Q: The target is a DUF4440 domain-containing protein from Actinomycetes.

Target sequence: MPDAHGEPAEFVLVEELPADGVLSNPMPAVRQIPLPIALALEPGSTGRVSAMEIPHVEDLADHTADEAAIRAIIADTEQAFNTGDAELFVEHMAANASGVGVTGVELAGRAATLEASRVAFAGPLKGQRARYEVAGITFVRPDVALARKHAWAVDEAGELVDVGHAMTALYVLTKEQGRWWVVARQNTLVG

Starting minibinder: MITEEDAAALREYFKENPEEYESAKEKVLAHMSSDEPFSDLSGFDENEKKLFNIVASLGYPFYRR

The predicted pose of the binder on its target:
Amino acid sequence: MPDAHGEPAEFVLVEELPADGVLSNPMPAVRQIPLPIALALEPGSTGRVSAMEIPHVEDLADHTADEAAIRAIIADTEQAFNTGDAELFVEHMAANASGVGVTGVELAGRAATLEASRVAFAGPLKGQRARYEVAGITFVRPDVALARKHAWAVDEAGELVDVGHAMTALYVLTKEQGRWWVVARQNTLVG
Amino acid sequence: MITEEDAAALREYFKENPEEYESAKEKVLAHMSSDEPFSDLSGFDENEKKLFNIVASLGYPFYRR
């Protein structure tokens, strides 16, 4: 387990957001935080202690179309899995996209994933069926999204089959020239 | 890590050796349906390990027999 528990060194070192009880936070349609007066202090002075605010990272633009496109990407991967369609399975992957499976082994790139899908769909995954559900999508930048997916085994009628586990995945997607691409996928076994 | 070259070589190997492919497929599915830890591949040769890890990377939930 990597310890990404960062030292709060930047917390000890000055961050410059002073207390702002006087400037109320109006909430019409834009979240603006007024620049604090402390930012106007003399350059090079570090004699004060400031508190760093933990950000709420979410792009607030209208992402209705982006969300629909990302849900369609997940639906295409479900269809590809259920029909053994290796080309469709990688249709939305960036060239350098990586996928890490439940054993921690990486498929390095779209082309690797395509070749791997051809092997797997012709044999061990042939006839296997899954249901995918998007559990949520967060836009952390106008052009960067995180999508969470749940997956379960189903039979030919689409009814859940208890195989002793389910799966979740985190997808990282970027929008390039108007189209969303998967750049990373991490799977976790649940159950 | 499995590269394009690794996956392509495995695909060609199994195309040329269909009995090995069928045996590897059965072994992978049996292991995934068992109570054995996924990481315990001690009875697997190198191509069987690659196939297992490819399926574990791509496959979402495996149907029990």

A: All structures and binding changes here are computed predictions, unconfirmed by measurement.

Q: The first round makes L58M and F62L. Binder L58 rests against target F89, L107, A116 and S117, while F62 grazes target Q128, V163 and H165. Is the variant a predicted improvement?

A: No, predicted binding is neither better nor worse, so the starting design remains the reference. M58 trades target L107 and A116 for A120, F121 and L125, and L62 only brushes H165. This greasy pocket seems to tolerate another flexible hydrophobic side chain.

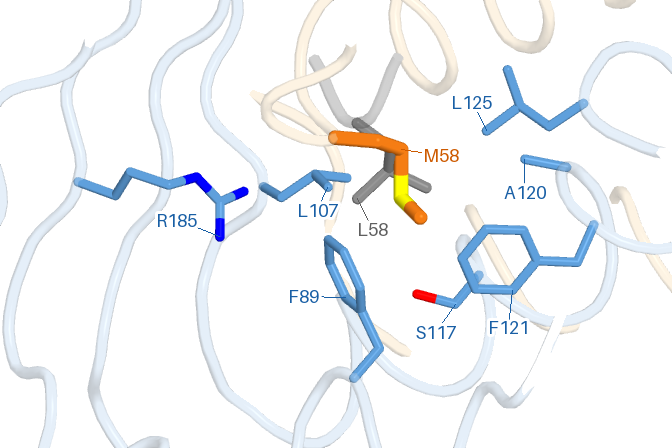
L58M near target F89, S117 and F121, with the old side chain gray, the new one orange and target residues blue. Each close-up shows one of several predicted models, with close polar atoms joined by dashes; the description keeps to bonds found in a majority of the models.

Q: Next, I2R accompanies F62L. Binder I2 touches target V105 and L107 and forms backbone hydrogen bonds with E106 and A108. Does the pair tend to improve or spoil predicted binding?

A: It spoils it badly and is dropped. R2 gains a salt bridge to target E106 but loses both hydrophobic contacts and the E106 backbone bond; L62 meets target A153. Since F62L also appeared in a neutral pair, I2R is the likelier cause, perhaps by loosening the hold on this target strand.

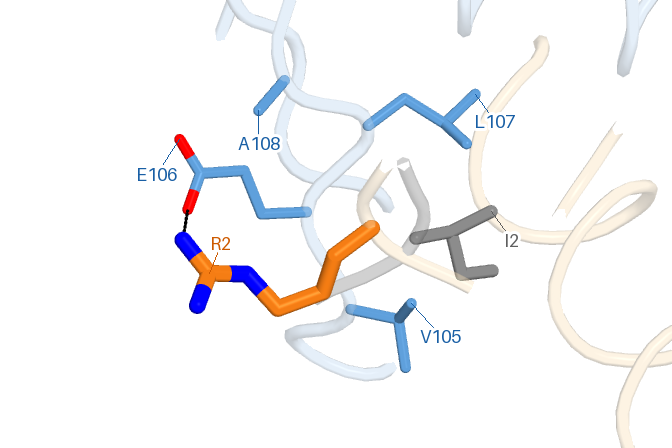
I2R beside target V105, E106, L107 and A108.

Q: Binder I54, in the third helix, contacts target A116. Would I54T bind better or worse than the reference?

A: Worse, by prediction. T54 still reaches target A116, but binder Y21 loses contact with target A122 and G123. A smaller, polar side chain probably covers this nonpolar spot less well.

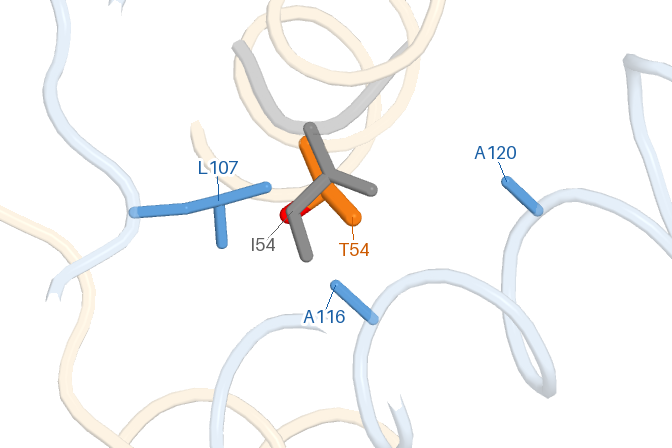
I54T with target L107, A116 and A120.

Q: Binder R11 forms a salt bridge with target E115 and lies against V119 and the like-charged R118. Good or bad for binding: R11F?

A: Bad, in the prediction. F11 keeps target R118 and V119 but cannot form the salt bridge, which apparently matters more than relieving the repulsion.

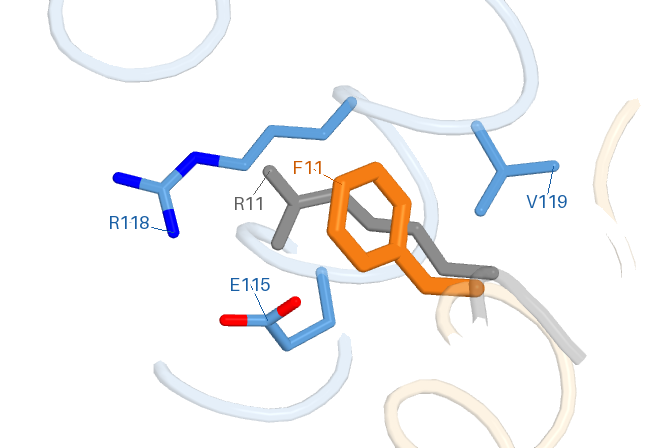
R11F facing target E115, R118 and V119.

Q: Binder M1 touches target A108, and L51 touches target P124. Does M1F with L51V represent an improvement?

A: No, a predicted regression. F1 shifts to target E106, while V51 stays on P124. A ring may suit the acidic neighbor poorly, or the shorter valine may fit less snugly; the pair leaves this unresolved.

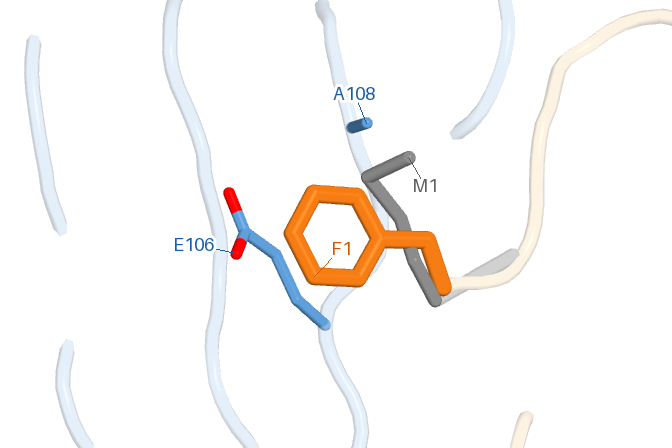
M1F near target E106 and A108.

Q: Binder K25 lies along target G123 and P124, and R64 touches target V163, hydrogen bonding to its backbone. Do K25R and R64L tend to help or hurt?

A: They seem to do neither in the prediction, and the reference stands. R25 keeps the same partners, while L64 has no lasting target contact, suggesting that the R64 bond is dispensable.

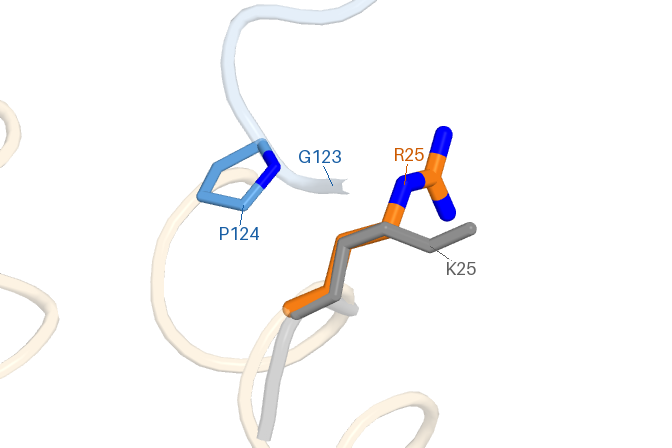
K25R beside target G123 and P124.

Q: Binder A7 meets target E115 and A116, and Y63 skims target Q128, V161 and V163. Would A7I with Y63W bind better or worse?

A: Neither; predicted binding is about the same, so both are left behind. I7 adds target A112 and W63 stays peripheral, while binder Y21 loses its hydrogen bond to target V119. Gains and losses may cancel.

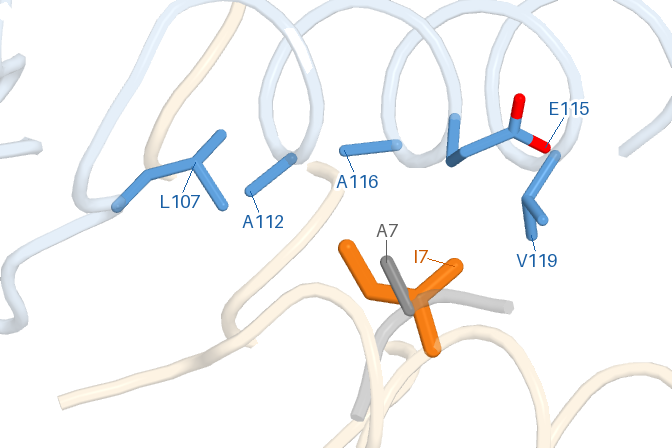
A7I against target A112, E115 and A116.

Q: Binder F38, in a loop, sits against target V102 and L189. Good or bad: F38Y?

A: Neither, as modelled, so F38 stays. Y38 keeps both contacts and adds target T103. The ring probably does the work, with the hydroxyl finding no hydrogen bond on the target.

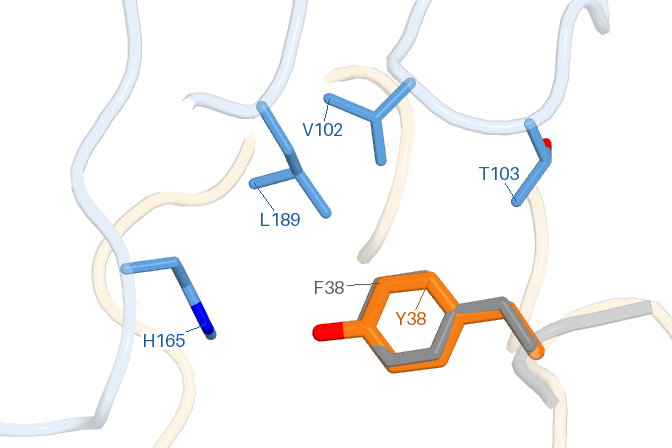
F38Y with target V102, T103 and L189.

Q: Binder Y21 hydrogen bonds to the backbone of target V119 and G123 and touches A122 and G123. F62 makes its light contacts with target Q128, V163 and H165. Is Y21H with F62A an improvement?

A: Yes, a predicted improvement, and it becomes the reference. H21 only grazes target A122 and G123, while A62 settles against Q128. Binder V28 and F52 pick up target P124 and T103, but they also do so in unsuccessful variants. Smaller side chains may ease the fit, though the contacts offer no clear explanation.

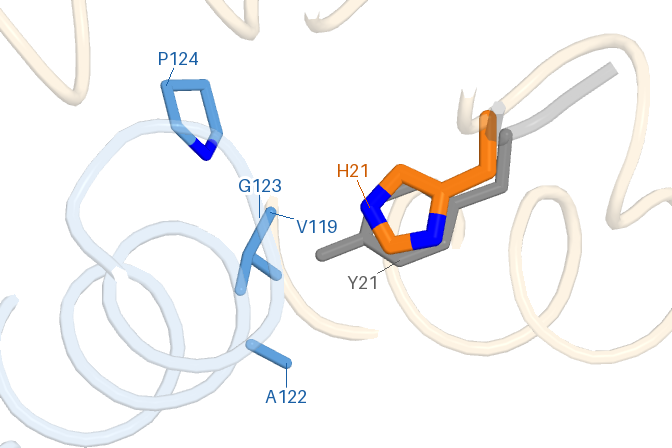
Y21H near target V119, A122 and G123.

Q: Now come K25T and Y60P. Binder K25 contacts target G123 and P124. Y60 touches target V163, A166 and M167 and hydrogen bonds to the H165 backbone. Do they tend to improve or spoil binding?

A: They improve predicted binding, and both join the reference. T25 keeps the same partners, while P60 occupies a different patch: target F81, A130, A151 and W152. Binder F14 also reaches target V119. Proline may stiffen the tail against this hydrophobic surface, but neither mutation is isolated.

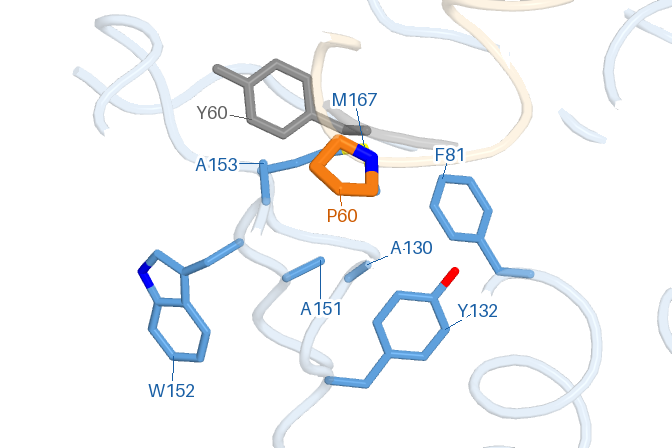
Y60P with target F81, A130, A151, W152 and M167.

Q: Binder L10 rests on target V119, and F52 on target T103. Would L10P with F52E bind better or worse?

A: Far worse than the reference, by prediction. Neither new residue keeps a steady target contact, and binder F14 loses V119 too. Proline likely disrupts the first helix, and glutamate replaces a hydrophobic ring with a charge; either could be responsible.

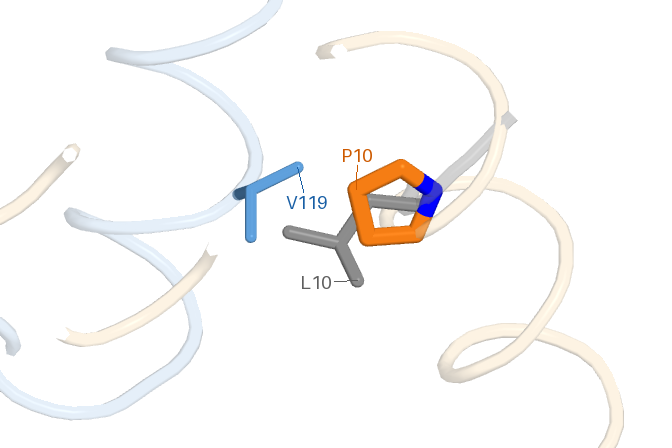
L10P beside target V119.

Q: In this reference, binder M1 touches target E106 and A108, and A8 touches target E115. Good or bad: M1N with A8R?

A: Neither, in the prediction, so they are not kept. N1 hydrogen bonds to target E106 and R8 forms a salt bridge with E115, while binder R65 loses one with target E156. The new polar pairs may barely repay the cost of shedding water.

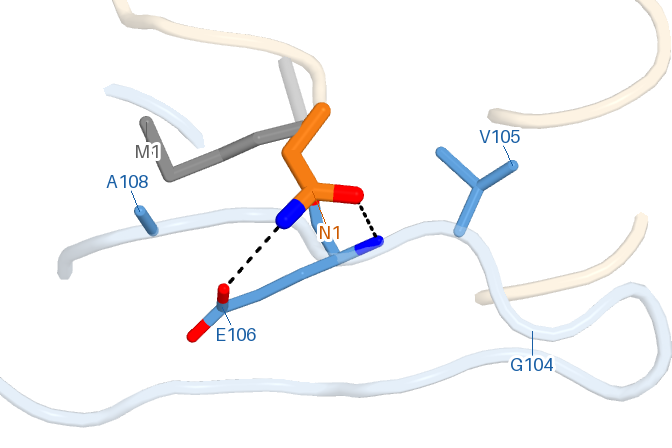
M1N near target E106 and A108.

Q: Binder L51 contacts target P124, and I54 contacts target A116. Does L51F with I54Y represent an improvement?

A: No, a predicted regression. Both rings keep those contacts and add target V119, while binder H21 loses target G123. The extra bulk may crowd the interface.

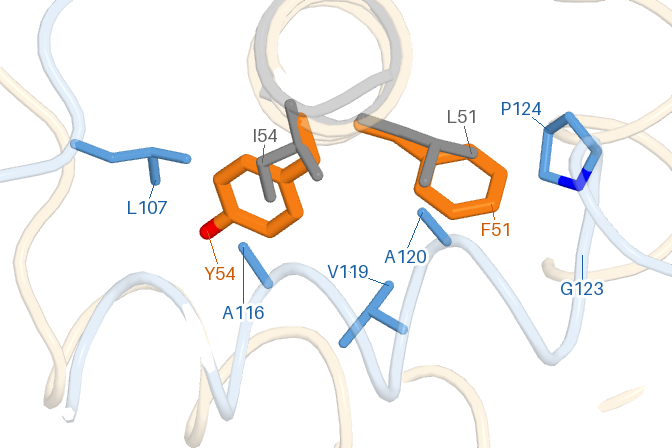
L51F and I54Y against target A116, V119 and P124.

Q: What about L51F, again at target P124, with L58Y? Binder L58 currently touches target F89 and L125. Does this tend to help or hurt?

A: It seems to do neither in the prediction, and the reference is unchanged. F51 again adds target V119. Y58 adds target F81, S117, A120 and F121 and hydrogen bonds to T113 and S117, but binder F14, H21 and P61 lose contacts, possibly offsetting this. The result also hints that I54Y was the previous round's liability.

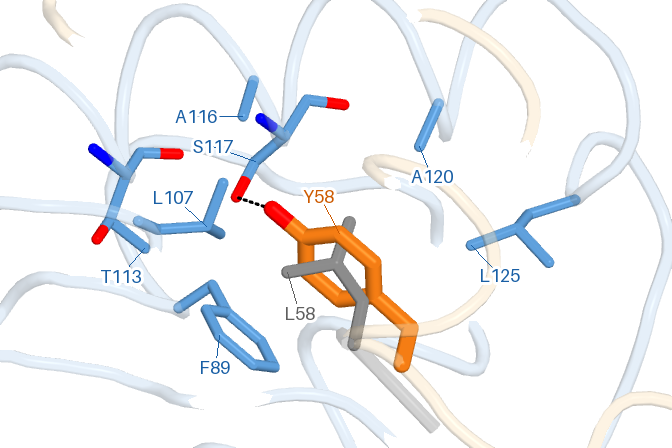
L58Y among target F89, T113, S117 and L125.

Q: Binder P61 lies against target V163, H165 and L189. Would P61Q bind better or worse?

A: Better than the reference, by prediction, and it is kept. Q61 contacts target A130, W152 and A153, while binder P60 moves from target F81 and A130 to V102, and binder S57 gains a hydrogen bond to target R185. Removing proline's constraint probably lets the tail settle differently.

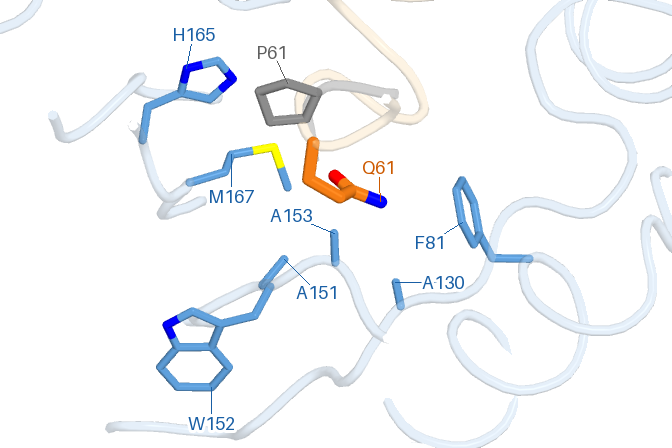
P61Q with target A130, W152, A153 and H165.

Q: Which design is best overall?

A: That one, carrying Y21H, K25T, Y60P, P61Q and F62A. It is predicted to bind far better than the start, with a confidently modelled interface.

Final sequence: MITEEDAAALREYFKENPEEHESATEKVLAHMSSDEPFSDLSGFDENEKKLFNIVASLGPQAYRR

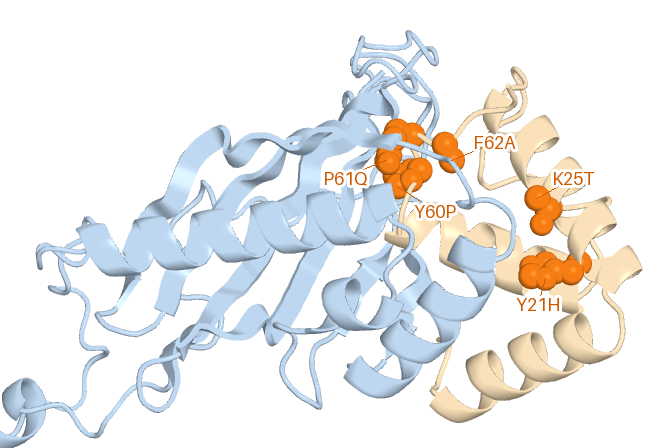
The whole final complex, with the target pale blue, the binder pale orange and side chains that differ from the start as orange spheres.

Q: What does this target want from a binder?

A: The predictions favor hydrophobic contacts backed by a few well-placed polar ones. Binder I2 covers target V105 and L107 while pairing with that strand's backbone. L10 and F14 cover target V119, and R11 supplies a positive charge for target E115. Position 54 favors isoleucine against target A116. The pocket at target F89 takes binder L58, with methionine or tyrosine tolerated in paired mutations. Binder F38 or Y38 suits target V102, F52 and N53 meet target T103, and S57 hydrogen bonds to target R185 and N187.

In the tail, the predictions favor P60, Q61 and a small A62, with Q61 against target A130, W152 and A153. H21 and T25 suit the target's A122 to P124 stretch, although only P61Q shows a predicted gain in isolation.

They argue against removing the charge at binder position 11 or putting threonine at 54. Less certainly, since these come from pairs, they disfavor arginine at 2, proline at 10, glutamate at 52, tyrosine at 54, and F1 with V51. Extra contacts alone do not reliably improve predicted binding.